User: The target is a DUF1572 domain-containing protein from Planctomycetota.

Target sequence: MTADELAAAVGAAAAHELDRALDRIKHCLGQLTDDQVWHRSQPGLNSIGNLILHLCGNLRQWIVAGLGGAPDERNRSAEFAERGPVPKEELVRSLEAVAKEAKRVLAGVDARQLAEPRRIQFDVTGVAAIFNSVPHFRGHTQEIIHLTRLQLGDAYKFAWTPITPEQGAPV

Starting binder: GFDFDDFDDSFLYRLFGNEDDYRKFKRMQEELVEAIEDVDEEGAIALTGQTFDFMNYIFLKNFFQ

Predicted complex (target, then binder):
Amino acid sequence: MTADELAAAVGAAAAHELDRALDRIKHCLGQLTDDQVWHRSQPGLNSIGNLILHLCGNLRQWIVAGLGGAPDERNRSAEFAERGPVPKEELVRSLEAVAKEAKRVLAGVDARQLAEPRRIQFDVTGVAAIFNSVPHFRGHTQEIIHLTRLQLGDAYKFAWTPITPEQGAPV
Amino acid sequence: GFDFDDFDDSFLYRLFGNEDDYRKFKRMQEELVEAIEDVDEEGAIALTGQTFDFMNYIFLKNFFQ
């Protein structure tokens, strides 16, 4: 195994985490109306819609720009200012598009990209970009699930995870 | 008007909310990069998991505050 192959394995692990989190978000959105997506229980809290725009901006900035070298044109405040009516299907398409690009960058990462400094709004290494952006995405995924369950109560349909207790064998 | 997005580590420091957590992440980052560059496969795998666990904890802590 070379250093570049080992770097790609780190990138692949991160891409897998994003893919699983994206599937959970899409499972939530499939159960919500557009009004529920943009609902705020309090004026100072974020809607699910704002969180999705925020995830798009974060991935674009940290992974696509920071790790991948694309220009960083993020406007973070706009992600939280939005009130809709952006349809949930548009939010899903936007999130899928940026996640696809982020996963492509992660899958192609090499040891130099992980180690070298990148300039976004501040200096980061590729490792710093991955380990800030991917856990951030996962954390907001749990927040989205929580907000979805708060709105749906008993109507919420759980996603099944296939786990085989006897082996833990990969699927 | 100071540019909070400028060239120092203070942005990442503010993300962690205290110096000890920030310094821990900096050490983990340096160790992971070194393990990859040295082709220490076992070390790189372990540090990847440890760094994900630490960062998941950091974001969970900030989310529930």
């Amino acid at each position: 195994m070379t250093a570049d192959e080992l770097a790609a394995a780190v990138g692949a692990a991160a891409a897998h985490e994003l893919d699983r989190a994206l599937d959970r978000i899409k499972h939530c959105l499939g159960q919500l109306t557009d009004d529920q997506v943009w609902h705020r229980s309090q004026p100072g809290l974020n809607s699910i819609g704002n969180l999705i725009l925020h995830l798009c901006g974060n991935l674009r900035q940290w992974i696509v720009a920071g790790l991948g070298g694309a220009p960083d044109e993020r406007n973070r405040s706009a992600e939280f200012a939005e009130r809709g009516p952006v349809p949930k299907e548009e939010l899903v398409r936007s999130l899928e598009a940026v996640a696809k690009e982020a996963k492509r960058v992660l899958a192609g990462v090499d040891a130099r990209q992980l180690a070298e400094p990148r300039r976004i709004q501040f200096d980061v290494t590729g490792v710093a970009a991955i380990f800030n952006s991917v856990p951030h995405f996962r954390g907001h995924t749990q927040e989205i699930i929580h907000l979805t369950r708060l709105q749906l109560g008993d109507a919420y349909k759980f996603a099944w995870t296939p786990i085989t207790p006897e082996q833990g064998a990969p699927v | 008007g100071f540019d909070f997005d400028d060239f120092d580590d203070s942005f990442l420091y503010r993300l962690f909310g205290n110096e000890d957590d920030y310094r821990k992440f900096k050490r983990m980052q340096e160790e992971l990069v070194e393990a990859i560059e040295d082709v220490d496969e076992e070390g790189a795998i372990a540090l990847t998991g440890q760094t994900f666990d630490f960062m998941n904890y950091i974001f969970l802590k900030n989310f529930f505050q």

All structures and effects discussed here are computed predictions, with no experimental confirmation.

The first step changes the binder's Ala35 to Glu, Ile36 to Val and Phe52 to His. What happens?

Advisor: Ala35 grazes the target's Leu6, Ile36 rests on Leu6 and Ala7, and Phe52 lies against Ala14, Phe131, Val134 and Pro135. The variant comes out far behind in the prediction, with no reliable placement on the target. Polar histidine may suit that greasy patch poorly, though the edits cannot be separated.

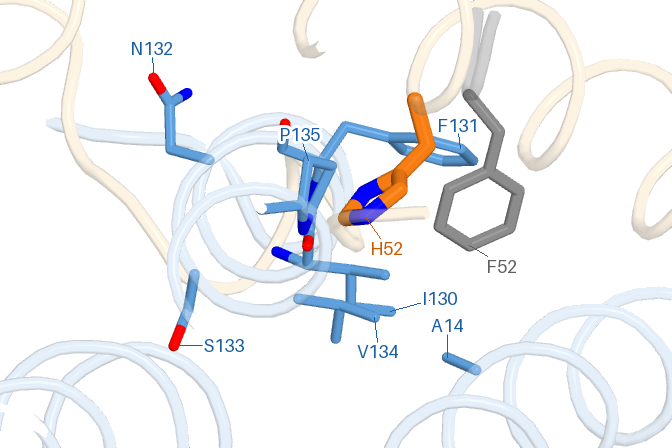
Phe52 to His, overlaid on the earlier pose near target Ala14, Phe131 and Pro135, with the old side chain gray, the new one orange and target residues blue. Each close-up shows one of several predicted models, with close polar atoms joined by dashes; the text goes by what most predictions agree on, which may be fewer bonds.

User: What about Thr48 to Ile and Thr51 to Phe in the binder's third helix?

Advisor: Both threonines touch the target's Phe131. Replacing them is expected to hurt. Phe51 keeps that contact and Ile48 meets Val10, but the binder shifts. Its Asp6 gains salt bridges to target Arg74 and Arg76, while its Phe11 and Phe25 lose hydrophobic contacts. The added bulk may push the helix out of place.

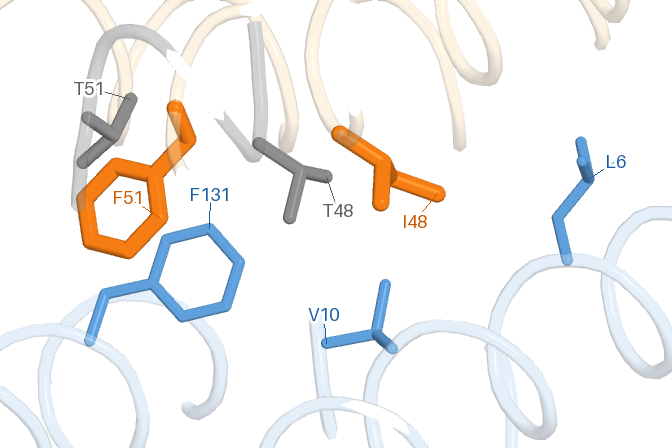
Thr48 to Ile and Thr51 to Phe, beside target Leu6, Val10 and Phe131.

User: And Gln29 to Ser, Glu41 to Phe and Phe52 to Met?

Advisor: Gln29 hydrogen-bonds to the target's Thr125 and touches Val127, Glu41 lies against Met1 and Leu6, and Phe52 covers the patch around Phe131. This set is predicted to destabilize the complex. Phe41 keeps the same partners, but Ser29 reaches only Ala128, and Met52 gives up Ala14. The binder's Arg14 also nears the target's Arg76, so both thinner packing and charge repulsion could contribute.

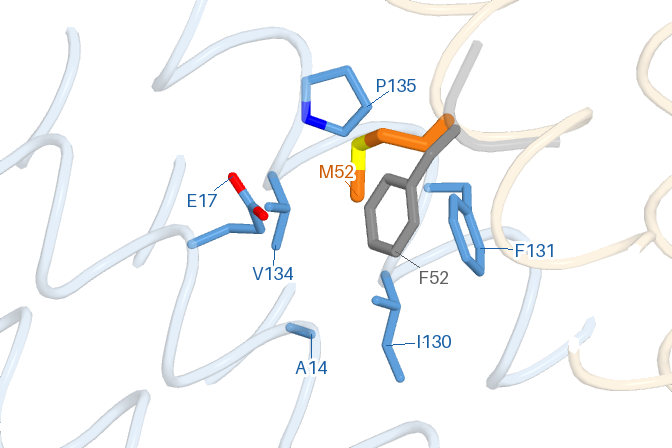
Phe52 to Met, near target Ala14, Phe131, Val134 and Pro135.

User: How do Leu32 to Glu and Asp40 to Glu fare?

Advisor: Leu32, in the binder's second helix, leans on the target's Phe131, while Asp40, in a loop, skims Leu6. The pair is predicted to be severely damaging, leaving the binder's position uncertain. Position 32 is the likelier cause, since burying a carboxylate against an aromatic face strips away its water with little in return.

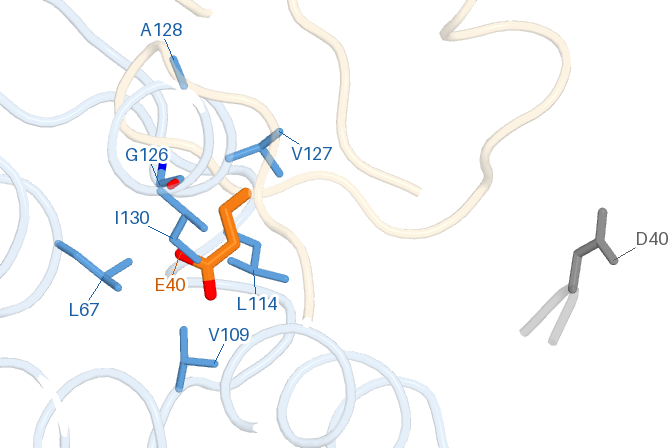
Asp40 to Glu, overlaid on the earlier pose, with target Leu114, Val127 and Ala128 drawn.

User: Suppose Asp5 goes to Ile, Leu32 to Asp and Glu37 to His?

Advisor: Asp5 has no lasting partner, Leu32 meets the target's Phe131, and Glu37 brushes Ala115. The variant falls far behind in the prediction, and no dependable arrangement emerges. An acid at position 32 is again the suspect.

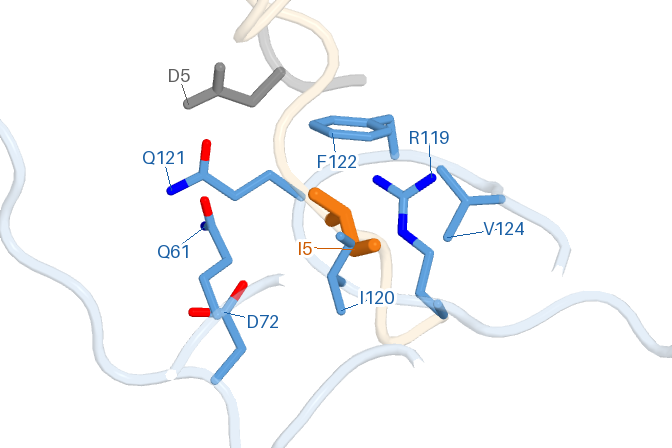
Asp5 to Ile, overlaid on the earlier pose, with target Gln61, Gln121 and Phe122 drawn.

User: What do Val39 to Ala, Phe52 to Val and Phe59 to Leu do?

Advisor: Val39 sits against the target's Thr2 and Ala3, Phe52 against the Phe131 patch, and Phe59 against Asn132, Pro135 and His136. Together the edits are expected to hurt badly, and the binder finds no convincing position. All three side chains stay nonpolar but shrink, which suggests that greasiness is insufficient without the size to cover the surface.

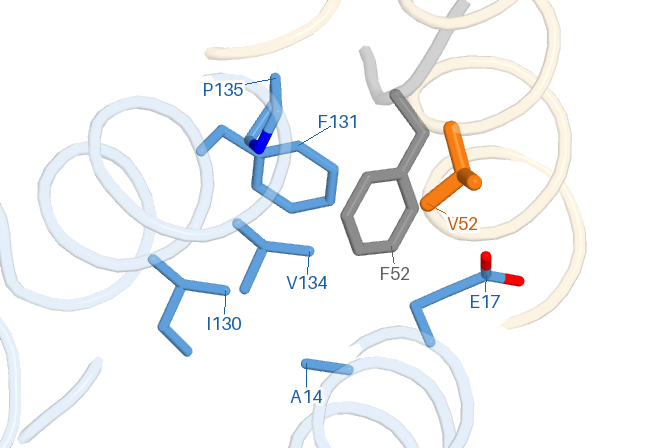
Phe52 to Val, near target Ala14, Phe131, Val134 and Pro135.

User: Next are Asp9 to Glu, Phe25 to Tyr and Thr51 to Leu.

Advisor: Asp9 makes no regular contact, Phe25 touches the target's Ala128 and Phe131, and Thr51 also touches Phe131. This variant comes out ahead in the prediction and becomes the parent sequence. Tyr25 stays on Phe131 and hydrogen-bonds to both the backbone and side chain of Asn132. Leu51 offers Phe131 a fully nonpolar neighbor, and Glu9 grazes Phe122.

The binder also shifts: its Asp5 pairs with target Arg76 and its Phe7 reaches Trp62, while its Phe11 loses contacts and its Gln29 loses the bond to Thr125. The new hydroxyl plausibly helps, though the credit is shared.

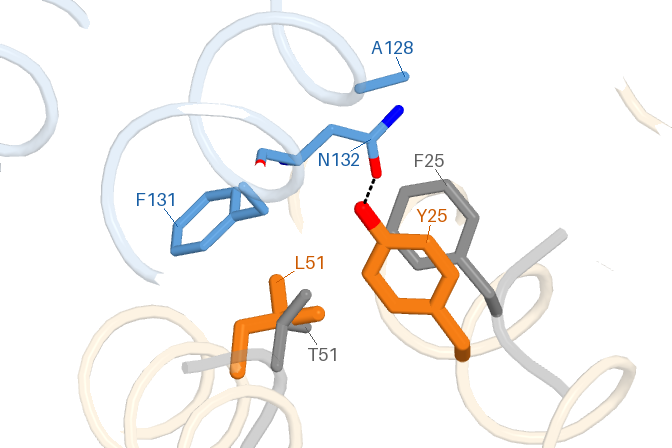
Phe25 to Tyr and Thr51 to Leu, beside target Ala128, Phe131 and Asn132.

User: From that parent sequence, what about Asp5 to Trp, Leu51 to Phe and Met55 to Phe?

Advisor: Asp5 now forms salt bridges with the target's Arg74 and Arg76, Leu51 rests on Phe131, and Met55 on Pro135. The edits are predicted to destabilize the complex greatly, leaving no trustworthy pose. The charge pairing is removed, and two rings a helical turn apart may crowd the interface.

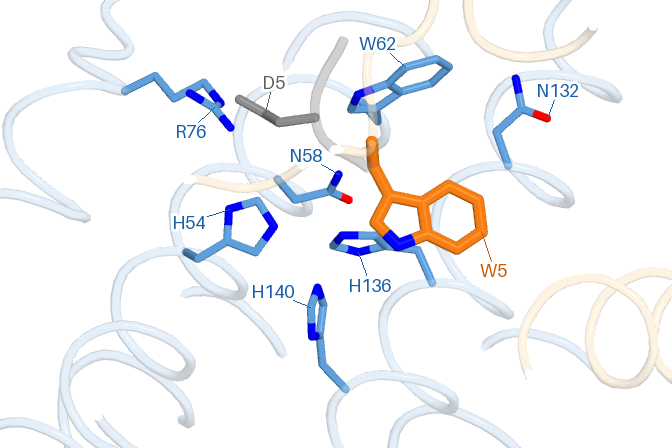
Asp5 to Trp, overlaid on the earlier pose, with target Trp62, Arg76 and His136 drawn.

User: And Val33 to Gly with Ile36 to Val?

Advisor: Val33 contacts the target's Ala115 and Val127, and Ile36 contacts Ala3, Leu6 and Ala7. This pair is expected to hurt a great deal. Val36 still finds partners in Ala7, Ala111 and Leu114, but Gly33 hardly reaches Val127. Glycine probably leaves a gap and makes the second helix less stable.

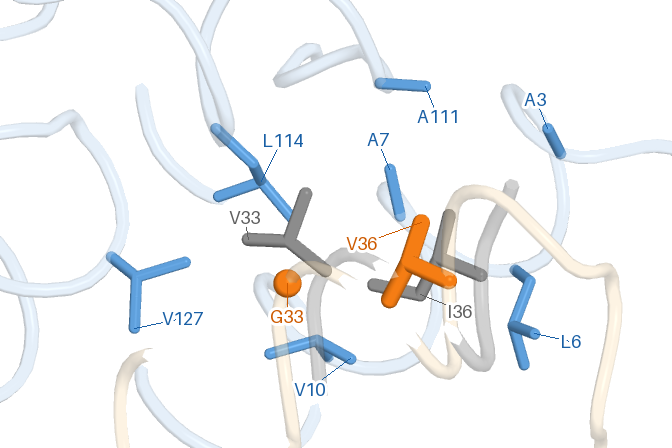
Val33 to Gly and Ile36 to Val, among target Ala7, Ala111, Leu114 and Val127.

User: What follows from Asp5 to Glu, Phe7 to Tyr and Phe52 to His?

Advisor: Asp5 pairs with the two target arginines, Phe7 lies on Trp62 and Phe122, and Phe52 spans Ala13, Ala14, Glu17, Phe131, Val134 and Pro135. The prediction puts the variant far behind. The binder moves, Glu5 holds no salt bridge, Tyr7 merely skims Gln121, and His52 loses both alanines and Val134. This fits a need for a broad nonpolar ring at 52, although all three sites lose contact.

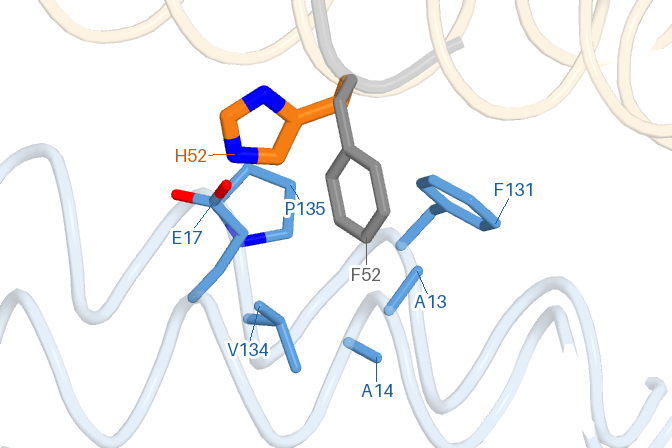
Phe52 to His, near target Ala13, Ala14, Glu17, Phe131 and Val134.

User: How about Gln29 to Leu, Ile36 to Val and Glu37 to Gln?

Advisor: Gln29 touches the target's Val127 and Ala128, Ile36 touches Ala3, Leu6 and Ala7, and Glu37 brushes Ala115. These edits are predicted to stabilize the complex, and all three enter the parent sequence. Leu29 adds Phe131 to its partners, Val36 nestles among Ala3, Ala7, Ala111 and Leu114, and Gln37 stays peripheral. The binder's Leu32 also gains Val127.

With the Thr125 hydrogen bond already gone, leucine likely suits this nonpolar spot better than an amide. Val36 is evidently acceptable here, which points to Gly33 as the main problem in the earlier pair.

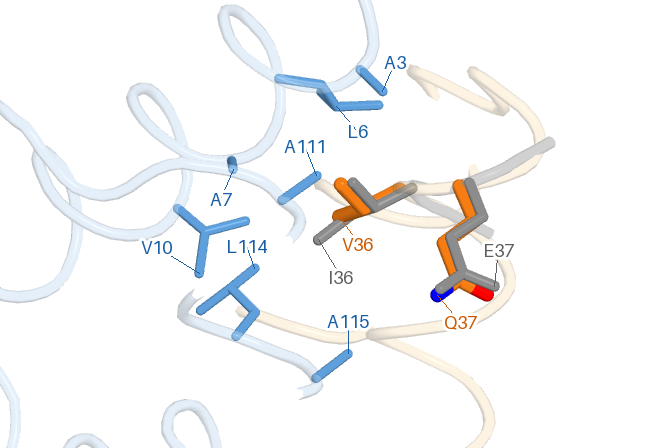
Ile36 to Val and Glu37 to Gln, near target Ala3, Ala7, Leu114 and Ala115.

User: What of the binder loop edits Phe4 to Asp, Phe7 to Leu and Val39 to Gly?

Advisor: Phe4 rests on the target's His136 and His140, Phe7 now only grazes Gln121 and Phe122, and Val39 meets Thr2 and Ala3. The set is predicted to be tolerated, with no real change, so the parent sequence stays. Asp4 forms a salt bridge with Arg76, Leu7 reaches Asn132, and Gly39 just brushes Met1 and Leu6. Gains and losses may cancel, or these loop contacts may matter little.

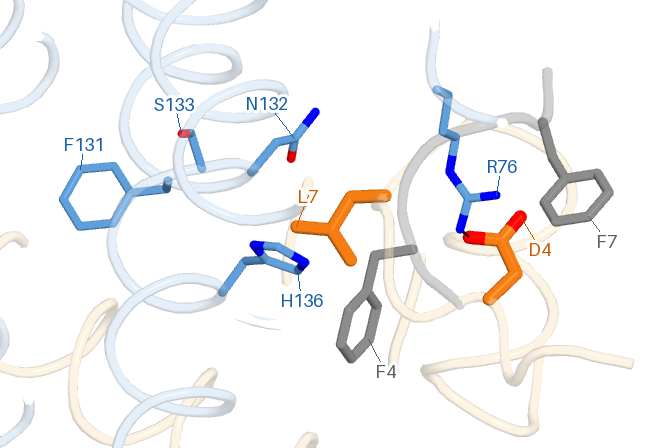
Phe4 to Asp and Phe7 to Leu, with the old binder overlaid on the new pose near target Arg76, Asn132 and His136.

User: And Phe7 to Leu with Asn62 to His?

Advisor: Phe7 has only those faint contacts with the target's Gln121 and Phe122, and the binder's Asn62 has no consistent partner. The pair is predicted to be advantageous and is carried forward. Neither new side chain holds a contact, so local packing does not explain it. Elsewhere, the binder's Phe63 gains target Gly139 and His140 and its Phe52 regains Ala13, while its Asp5 loses the salt bridge to Arg76. The benefit may be indirect.

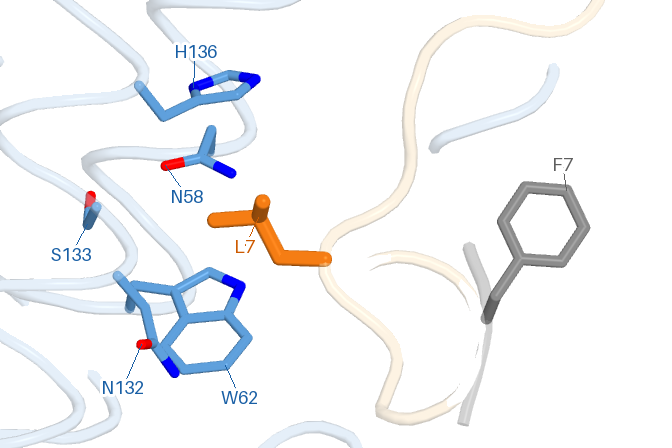
Phe7 to Leu, with the old binder overlaid on the new pose near target Trp62, Asn132 and His136.

User: What about Leu7 to Arg, Met55 to Tyr and Phe64 to Asp?

Advisor: Leu7 is free of the target, Met55 touches its Pro135, and Phe64 lies along Gln142, Glu143 and His146. The variant comes out behind in the prediction. Arg7 makes a backbone hydrogen bond with Gln121 and Tyr55 adds His136, but Asp64 loses contact, and the binder's Phe59 slips from Pro135 and His136 to Gly139. Tyrosine may displace that ring, and aspartate is probably unwelcome near Glu143.

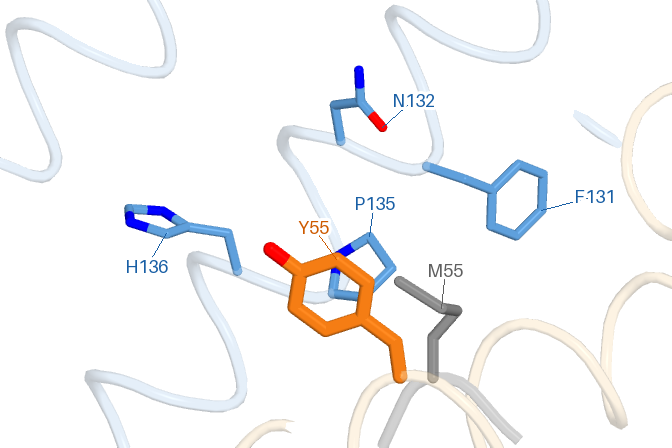
Met55 to Tyr, beside target Phe131, Asn132, Pro135 and His136.

User: How do Phe2 to Ile, Leu32 to Asp and Thr48 to Ser turn out?

Advisor: Phe2 has no stable contact, Leu32 fits among the target's Val10, Val127 and Phe131, and Thr48 lightly touches Val10, Ala13 and Phe131. The set is predicted to be highly damaging, and the binder cannot be placed with confidence. Charge in the hydrophobic site around position 32 is once more the likeliest reason.

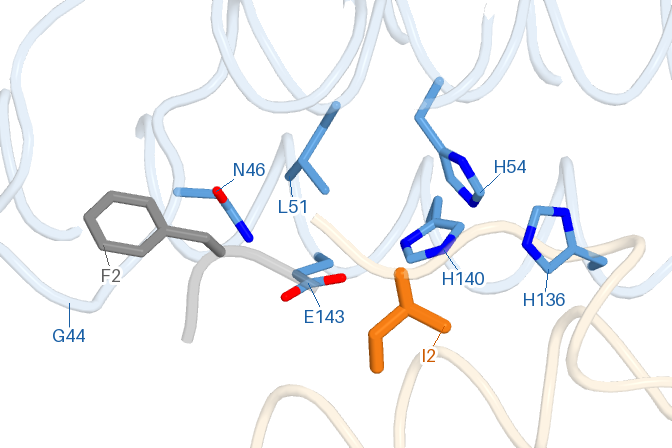
Phe2 to Ile, overlaid on the earlier pose, with target His54, His136 and His140 drawn.

User: And Asp5 to Tyr, Asp8 to Asn and Val39 to Gly?

Advisor: Asp5 no longer has a regular partner, Asp8 skims the target's Gln121 and Phe122, and Val39 touches Thr2 and Ala3. The prediction is about level, so the parent sequence is kept. Tyr5 grazes Arg76, Asn8 grazes Phe122, and Gly39 grazes Met1 and Leu6. These loop positions seem to carry little of the interface.

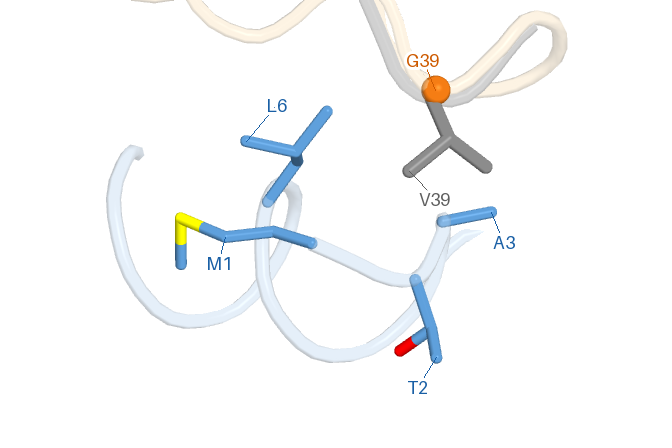
Val39 to Gly, near target Met1, Thr2, Ala3 and Leu6.

User: Which design is best overall, and what does this target want?

Advisor: The best design comes out far ahead of the start in the prediction, with a confidently modelled interface. It carries Phe7 to Leu, Asp9 to Glu, Phe25 to Tyr, Gln29 to Leu, Ile36 to Val, Glu37 to Gln, Thr51 to Leu and Asn62 to His.

Final binder: GFDFDDLDESFLYRLFGNEDDYRKYKRMLEELVEAVQDVDEEGAIALTGQLFDFMNYIFLKHFFQ

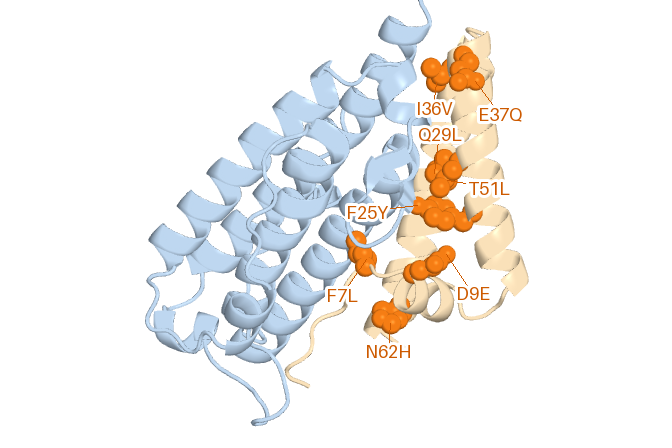
The whole final complex, with the target pale blue, the binder pale orange and side chains that differ from the start as orange spheres.

The predictions favor a largely hydrophobic face built around the target's Phe131. On the binder's second helix, that means aliphatic Leu29, Leu32, Val33 and Val36 covering the stretch from target Phe131 and Val127 to Leu114 and Ala7, with Tyr25 adding hydrogen bonds to Asn132. On the third helix, they favor flexible, nonpolar Leu51 and Met55 alongside the broad ring of Phe52. The binder's Phe59, Phe63 and Phe64 extend the contact from target Pro135 to His146.

They disfavor acids at binder position 32, glycine at 33, smaller or more polar replacements for Phe52, rings at 51 or 55, and aspartate at 64, though each was tried only alongside other edits. The binder's N-terminal loop and position 39 appear more forgiving, and salt bridges to the target's Arg76 seem optional.